Antibody substitutions at a helix and loop site on an ArsR/SmtB family regulator

The site posed a problem of mixed chemistry. Acidic and basic side chains lay side by side where a helix ran into a loop, and another helical stretch offered leucines and an alanine among polar neighbours. A binder had to cover the nonpolar surface while leaving the charged and polar groups with either a partner or access to water.

The target was a metalloregulator of the ArsR/SmtB transcription factor family from Thermomicrobia, and the binder was an antibody Fv. Nothing was measured experimentally; all structures and binding effects were computational predictions.

Target sequence: MGTHEEMDLITGETPRGGEVDQGALHPRLGRRFARRVEPQEARRQAELLAKYFRGLTDVTRLRILDLLIREGELNVSELVERLDQPQGRVSSHLACLRDCGYVSARREGKFVYYRVADQRVPLLLALAKDMLADHAEAIIACTRM

Starting design: VH: EVKLVESEGGLVQPGSSMKFSCTASGFTFSDYWMAWVRQVPGKGLEWVANIAVEGIYKDYLDSLKSRFIISRDNAKNILYLQMSSLKSEDTATYYCARIDDYRTYDYWGQGTTLTVSS VL: DIVMTQSQKFMSTSVGDRVSVTCKASQNVHITVAWYQQKPGQSPKALIYSASNRLSGVPDRFTGSGSGTDFTLTINNVQSEDLAYFCQQSNLNTWTFGGGTKLEIK

Predicted structure:
Amino acid sequence: MGTHEEMDLITGETPRGGEVDQGALHPRLGRRFARRVEPQEARRQAELLAKYFRGLTDVTRLRILDLLIREGELNVSELVERLDQPQGRVSSHLACLRDCGYVSARREGKFVYYRVADQRVPLLLALAKDMLADHAEAIIACTRM
Amino acid sequence: EVKLVESEGGLVQPGSSMKFSCTASGFTFSDYWMAWVRQVPGKGLEWVANIAVEGIYKDYLDSLKSRFIISRDNAKNILYLQMSSLKSEDTATYYCARIDDYRTYDYWGQGTTLTVSS
Amino acid sequence: DIVMTQSQKFMSTSVGDRVSVTCKASQNVHITVAWYQQKPGQSPKALIYSASNRLSGVPDRFTGSGSGTDFTLTINNVQSEDLAYFCQQSNLNTWTFGGGTKLEIK
């Protein structure tokens, strides 16, 4: 580990003198998200975080999350009805969201009910929307996306 | 202006039933989760129930869920709390509250007092 | 259920003081903690959401901090009507409040 002071995804810092300083380790991910890391590890951290966010970069998956946040819990048929999309496509999106940890499922009889898996997901989306509100015109006008 | 106004409280006997309503105005009621929170005189706050926007998904304090029912009428902008088999320990001020996007009770009613006494 | 513990039920202080109200969660609640103020004869009022963010209109003399299990509400320049404070977790679908901390103003 590390030659850097690193508070974000950019390169870390050189270790202090005769003491090996690994920087502040992420409480649960350890070295994968240590604040001070070498350049190669900083890039790996960014790649992992980017992959996690790609789970959210689909309009239908965002609509699914909004529905589950608003209504608490829905089964597949109820989601299909609200989204007006084929069940196979909705099921594929749910599998992606579940594998990324955004939603969880429980079985009740013949039905599988989905809900937001982590109550920080609504907070993340709320913050993102608040930030988007400050920049909406620029985002709408942006041609690089 | 956001307003939440609870119905008049009362004095009832143990074993009785009672229903509170909360009339909401100044916001799109059907866009918000709503809640009931209670406070025993001289004591702290206790969560009673939350209800999702469509009125189908609900969560309750476990000790109350066999006796208390939260519901909502989105056409009339009214939140309800139906309480049955009331006990002396249900004596409290009951607050209607709105839940914001950050899972916080951002607006509260003035409160309504239920007294359950022989 | 997650238990929220405010170990000090009463705190003596004076107008103008700085005080810290603490709240401890029985398990990790990340940042899903809110703080409420209640003045005599009034309904609770939200002060802090997500552990450290002030709601609109809340004076900057109120500061929230902490994550995980240990949370603090710091009140600078205590006013004569700063009376009771409650923490609340929303990390689970079952929400819970701390028992409250009442300031006794000298």
């Amino acid at each position: 580990m590390g030659t850097h002071e690193e508070m974000d995804l950019i390169t870390g810092e050189t270790p202090r003198g005769g003491e090996v300083d690994q920087g502040a380790l992420h409480p649960r991910l350890g070295r994968r998200f240590a604040r001070r890391v070498e350049p190669q590890e900083a890039r790996r951290q960014a790649e992992l975080l980017a992959k996690y966010f790609r789970g959210l970069t689909d309009v239908t998956r965002l609509r699914i999350l909004d529905l589950l946040i608003r209504e608490g819990e829905l089964n597949v048929s109820e989601l299909v009805e609200r989204l007006d999309q084929p069940q196979g496509r909705v099921s594929s999106h749910l599998a992606c969201l579940r594998d990324c940890g955004y939603v969880s499922a429980r079985r009740e009889g013949k039905f599988v009910y989905y809900r937001v898996a982590d109550q920080r997901v609504p907070l993340l989306l709320a913050l993102a929307k608040d930030m988007l509100a400050d920049h909406a015109e620029a985002i709408i006008a942006c041609t690089r996306m | 202006e956001v307003k939440l106004v609870e119905s008049e409280g009362g004095l009832v006997q143990p074993g009785s039933s009672m229903k509170f309503s909360c009339t909401a105005s100044g916001f799109t009621f059907s866009d918000y989760w709503m809640a009931w929170v209670r406070q025993v005189p001289g004591k702290g706050l206790e969560w009673v129930a939350n209800i999702a926007v469509e009125g189908i998904y609900k969560d309750y304090l476990d000790s109350l869920k066999s006796r208390f029912i939260i519901s909502r009428d989105n056409a009339k902008n009214i939140l309800y709390l139906q309480m049955s088999s009331l006990k002396s320990e249900d004596t409290a001020t009951y607050y209607c509250a709105r839940i914001d996007d950050y899972r916080t009770y951002d607006y509260w009613g003035q409160g309504t007092t239920l007294t359950v006494s022989s | 259920d997650i238990v929220m513990t405010q170990s000090q039920k009463f705190m003596s202080t004076s107008v103008g003081d700085r005080v810290s109200v603490t709240c401890k969660a029985s398990q990790n609640v990340h940042i899903t903690v809110a703080w409420y103020q209640q003045k005599p004869g009034q309904s609770p009022k939200a002060l802090i959401y997500s552990a450290s963010n002030r709601l609109s209109g809340v004076p900057d003399r109120f500061t929230g901090s902490g994550s995980g299990t240990d949370f603090t509400l710091t009140i600078n320049n205590v006013q004569s009507e700063d009376l009771a404070y409650f923490c609340q977790q929303s990390n689970l679908n079952t929400w819970t409040f701390g028992g409250g901390t009442k300031l006794e103003i000298k």

HC and LC denote the binder's heavy and light chains, numbered sequentially along each chain and not by an antibody scheme. In the starting model, HC D31, W33, A52, V53, E54 and Y57 gathered around target I69 to E73, with HC Y57 also reaching target R115. HC Y102, HC R103 and LC H30 met the target helix running from Q119 to D130. A script chose the substitutions, and each round was built on and compared with the best design so far.

Round 1 changed D to N at HC position 101, in CDR-H3, and the variant ranked better. Aspartate and asparagine alike only grazed target P122, L123 and A126, so the contacts did not explain the gain, although the pose shifted. A neutral amide may have been easier than a carboxylate to place beside this nonpolar patch. HC N101 was carried forward.

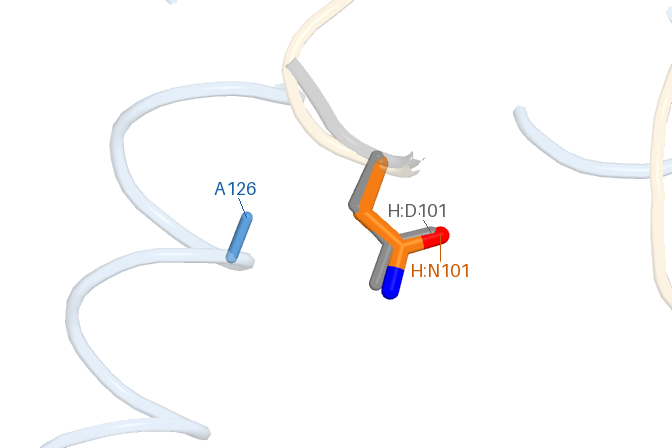
D to N at HC position 101 near target A126, with the old side chain in gray, the new one in orange and the target in blue. These views use one predicted model apiece and draw its polar contacts as dashes; the discussion ignores those that don't recur across predictions.

Round 2 combined Y to G at HC position 102, in CDR-H3, with I to V at LC position 31, in CDR-L1, and gave a large predicted loss. The tyrosine had lain against target L123, A126 and L127, with hydrogen bonds to target D130 and the backbone of A126 and L127. LC I31 had made no consistent contact. The variant could not be placed reliably on the target. Removal of the aromatic ring from the leucine surface seemed the likelier cause, but the substitutions were not tested separately. Neither was kept.

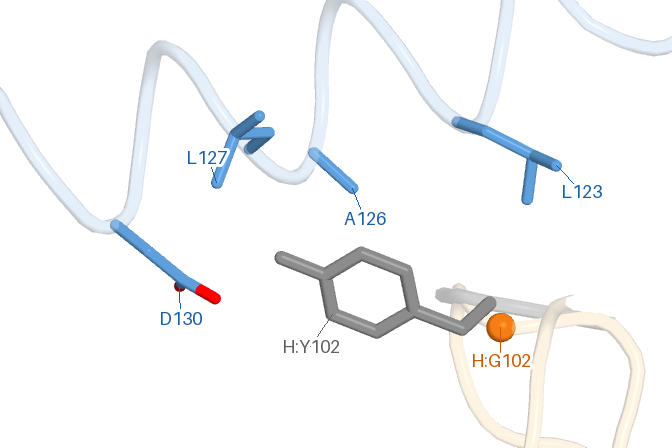
Y to G at HC position 102, with the variant laid onto the earlier pose beside target L123, A126, L127 and D130.

In round 3, E to S at HC position 54, in CDR-H2, came with T to N at HC position 104, in CDR-H3, and the pair was expected to enhance affinity. The glutamate had pressed against target E71, bringing negative charges together. Serine instead formed a hydrogen bond to E71, and the binder took a different pose. HC position 104 had no lasting contact before or after. Relief of repulsion was a plausible explanation, though the gain could be assigned only to the pair. Both substitutions entered the best design so far.

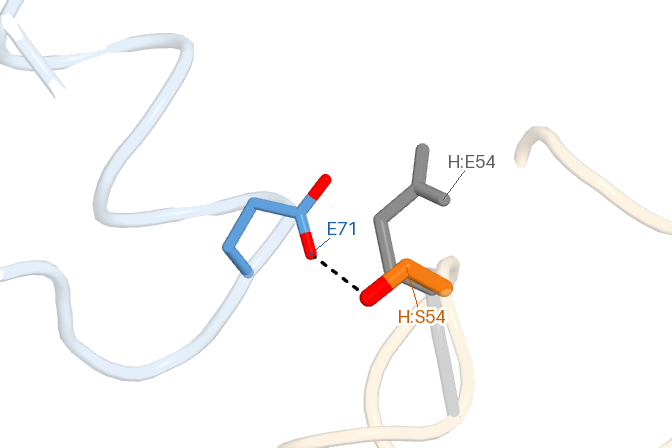
E to S at HC position 54 beside target E71, with the old binder laid onto the new pose.

Round 4, D to E at HC position 31 in CDR-H1, was predicted to be neutral. Aspartate had formed a salt bridge with target R70, whereas the longer glutamate only brushed that residue in a shifted pose. The salt bridge apparently added little on balance, as is common when charged groups can also be solvated by water. HC D31 stayed.

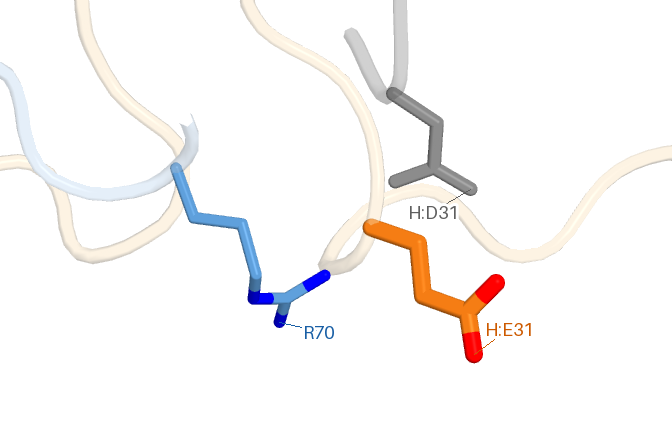
D to E at HC position 31, shown with target R70.

Round 5 tried D to N at HC position 31, and the ranking was essentially unchanged. The pose moved, and a hydrogen bond to target R70 replaced the salt bridge. Together with round 4, this suggested that the position tolerated several polar side chains and did not require a charge. The substitution was not adopted.

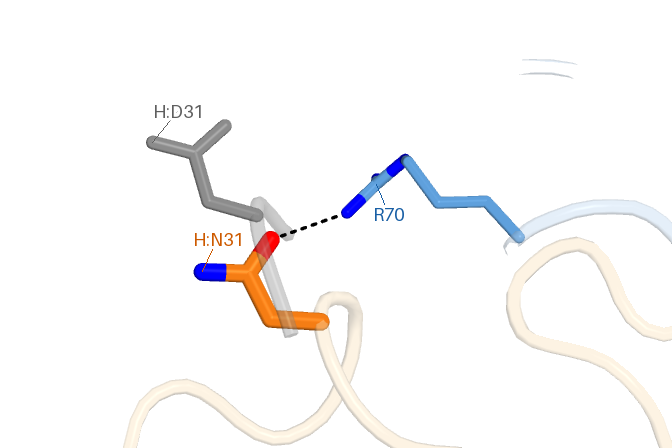
D to N at HC position 31, shown with target R70.

Round 6 changed V to G at HC position 53, in CDR-H2, and was predicted to be strongly deleterious. Valine had rested against target R70 and shared a backbone-to-backbone hydrogen bond with it. Glycine kept only a glancing contact as the pose shifted. Removing the branched side chain probably cost packing and may also have loosened the loop. Valine was retained.

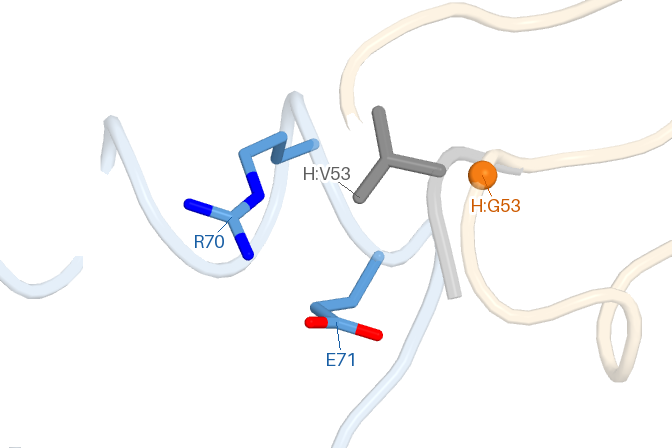
V to G at HC position 53, next to target R70 and E71.

The substitution in round 7, N to G at LC position 93 in CDR-L3, was expected to reduce affinity. Asparagine had lightly touched target R115 and Q119, while glycine made no persistent contact in the shifted pose. Such marginal contacts hardly accounted for the loss, and added loop flexibility was one possible cause. The variant was set aside.

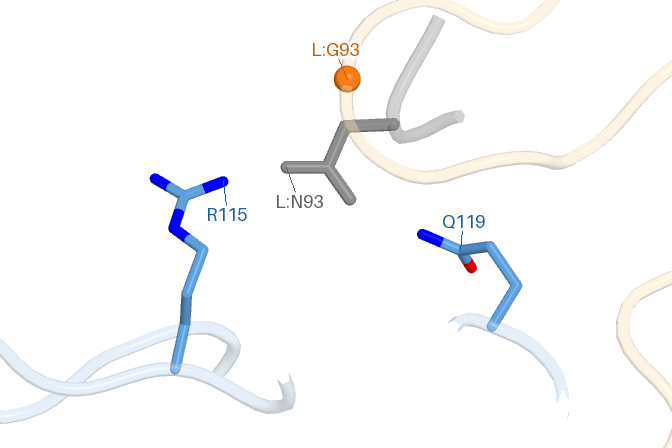
N to G at LC position 93, with target R115 and Q119.

Round 8 made the substitution V to A at HC position 53, which ranked far worse. Alanine still leaned on target R70, but the backbone hydrogen bond disappeared and the binder adopted a different pose. A methyl group seemed too small to provide the fit or loop shape that valine supplied. The best design so far was unchanged.

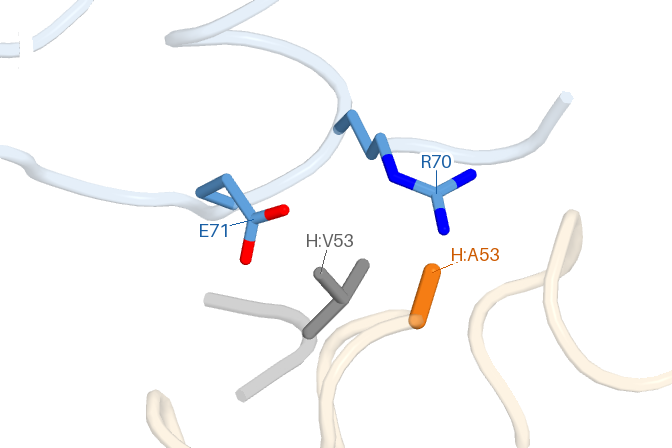
V to A at HC position 53, next to target R70 and E71.

Round 9 paired V to Y at HC position 53 with R to V at HC position 103, in CDR-H3, and the predicted loss was large. HC V53 had held target R70, while HC R103 had hydrogen-bonded to target Q119 and lain against L123. No dependable pose emerged, so the new contacts were unknown. Tyrosine may have crowded its site, and the new valine lacked arginine's reach and hydrogen-bond donors, but their effects could not be separated. Both were discarded.

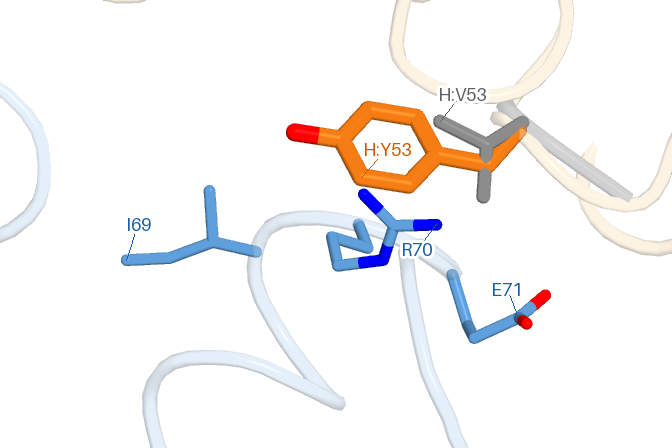
V to Y at HC position 53, with the variant laid onto the earlier pose near target I69, R70 and E71.

In round 10, V to A at HC position 53 and Y to W at HC position 57, both in CDR-H2, were together expected to hurt binding. Here alanine preserved the packing and backbone hydrogen bond with target R70. Tryptophan stayed against target G72 but lost tyrosine's contact with E73 and hydrogen bond to R115. As the pose shifted, backbone hydrogen bonds appeared from HC S30 to target R70 and from HC S54 to target E71, and HC I56 settled against E71. These additions may explain why the loss was smaller than with alanine alone, so tryptophan itself could not be judged harmful. Neither substitution was carried forward.

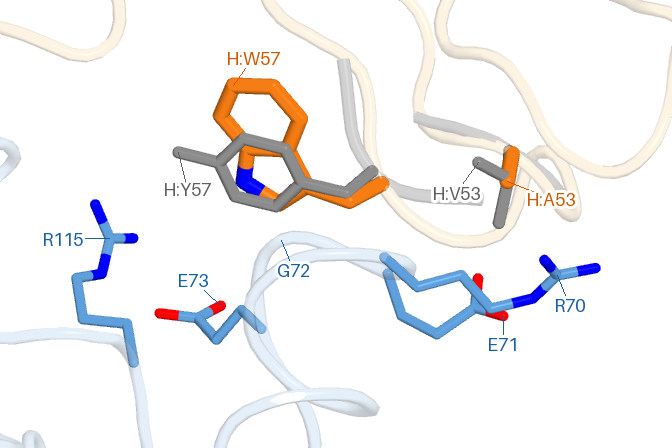
Y to W at HC position 57 and V to A at HC position 53, with target R70, E71, G72, E73 and R115.

Round 11 changed L to F at LC position 92, in CDR-L3, with no clear predicted gain or loss. Leucine had just reached target Q119, and phenylalanine found no stable partner, although the shifted pose let LC N93 hydrogen-bond to target R115. Extra nonpolar bulk seemed to offer little without a surface to cover. Leucine remained.

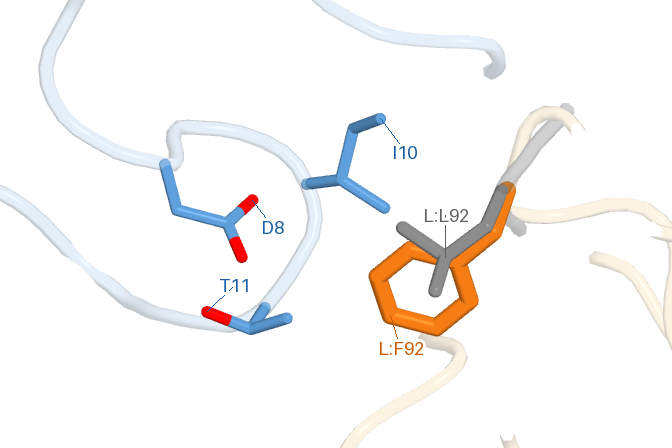
L to F at LC position 92, with the old binder laid onto the new pose and target D8, I10 and T11 drawn.

Round 12 joined S to N at HC position 30, in CDR-H1, with V to A at HC position 53, and was expected to reduce affinity sharply. Serine had only skimmed target R70, and asparagine gained a backbone hydrogen bond to it in a shifted pose. Alanine kept the packing and backbone hydrogen bond that valine had made with R70, so the contacts did not explain the result. Every variant with this alanine had ranked worse, which suggested that valine's side chain mattered even when the hydrogen bond survived. The pair was dropped.

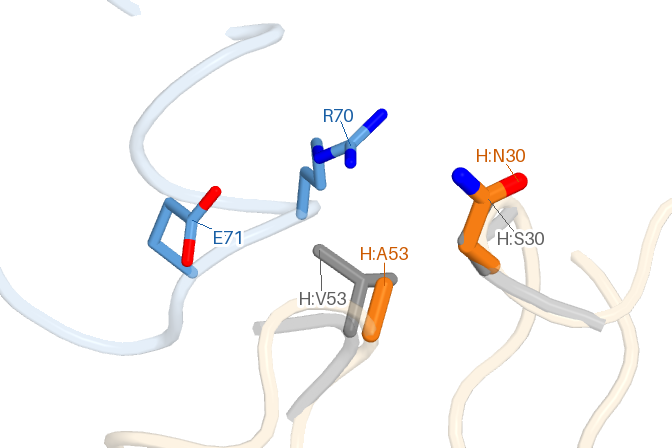
V to A at HC position 53 and S to N at HC position 30, beside target R70 and E71.

Round 13, S to F at LC position 90 in CDR-L3, was predicted to be beneficial. Serine had scarcely met target Q119, whereas the phenyl ring lay against both Q119 and L123. The pose shifted, and LC N91 and L92 gained backbone hydrogen bonds with target Q119. HC Y102 meanwhile lost its hydrogen bonds to target D130 and the L127 backbone. Fuller coverage of the helix and closer engagement of CDR-L3 appeared to outweigh those losses. LC F90 was kept.

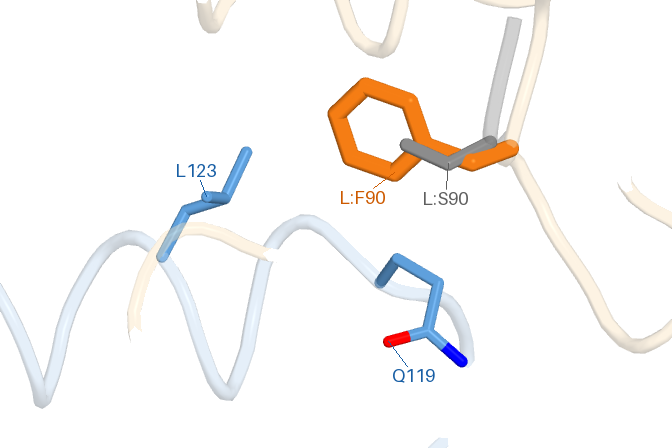
S to F at LC position 90, with target Q119 and L123.

Round 14 combined S to R at HC position 30 with A to F at HC position 52, in CDR-H2, and ranked much worse. Serine had sat at the edge of target R70, and alanine had fitted against target E71. The variant yielded no trustworthy pose. Arginine might have repelled R70, or phenylalanine might have been too large for the space beside E71, but neither was tested alone. Both were left out.

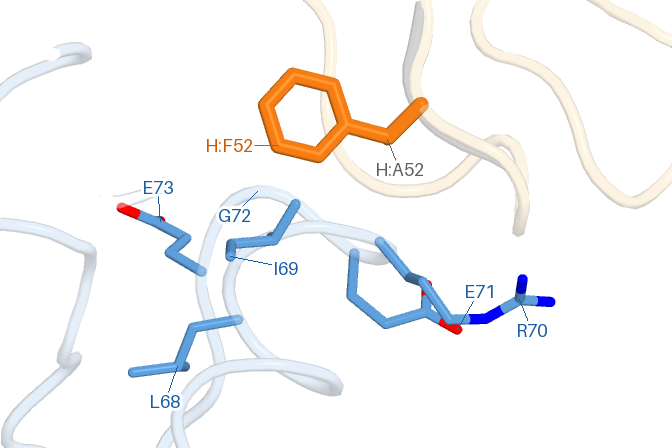
A to F at HC position 52, with the variant laid onto the earlier pose beside target L68 through E73.

The best design overall came from round 13. It carried E to S at HC position 54, D to N at HC position 101, T to N at HC position 104 and S to F at LC position 90. It ranked far better than the start, and its interface was predicted with confidence.

Final design: VH: EVKLVESEGGLVQPGSSMKFSCTASGFTFSDYWMAWVRQVPGKGLEWVANIAVSGIYKDYLDSLKSRFIISRDNAKNILYLQMSSLKSEDTATYYCARIDNYRNYDYWGQGTTLTVSS VL: DIVMTQSQKFMSTSVGDRVSVTCKASQNVHITVAWYQQKPGQSPKALIYSASNRLSGVPDRFTGSGSGTDFTLTINNVQSEDLAYFCQQFNLNTWTFGGGTKLEIK

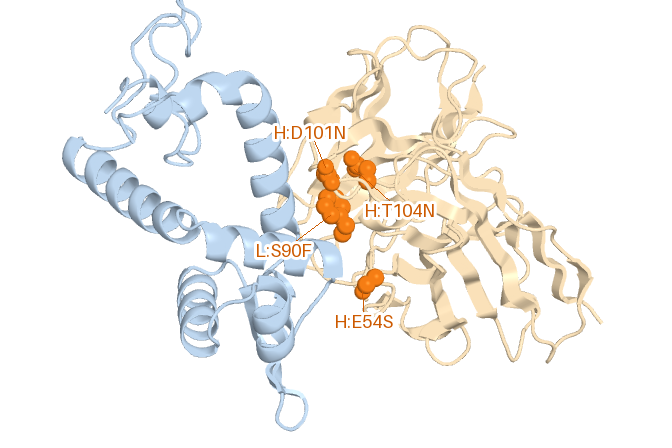
The whole final complex, with the target in pale blue, the binder in pale orange and side chains that differ from the start as orange spheres.

Around target I69 to E73, the predictions favored a close fit without like charges in contact. They preferred valine at HC position 53, set against target R70 with a backbone hydrogen bond, and a small neutral hydrogen-bonding residue at HC position 54 facing target E71, though that serine was tested only in a pair. HC W33 bonded to the target backbone, the small HC A52 fitted against target E71, and HC Y57 spanned target G72, E73 and R115. HC position 31 accepted aspartate, glutamate or asparagine.

Along the target helix, the predictions favored aromatic cover, with HC Y102 over target L123, A126 and L127, and LC F90 over target Q119 and L123. They also favored a neutral residue at HC position 101, while HC R103 and the CDR-L3 backbone supplied hydrogen bonds to target Q119. They argued against shrinking HC V53 or placing glycine at LC position 93. On the weaker evidence of paired substitutions, they also argued against removing the HC Y102 ring, shortening HC R103, putting arginine at HC position 30 or introducing large rings at HC positions 52 and 53.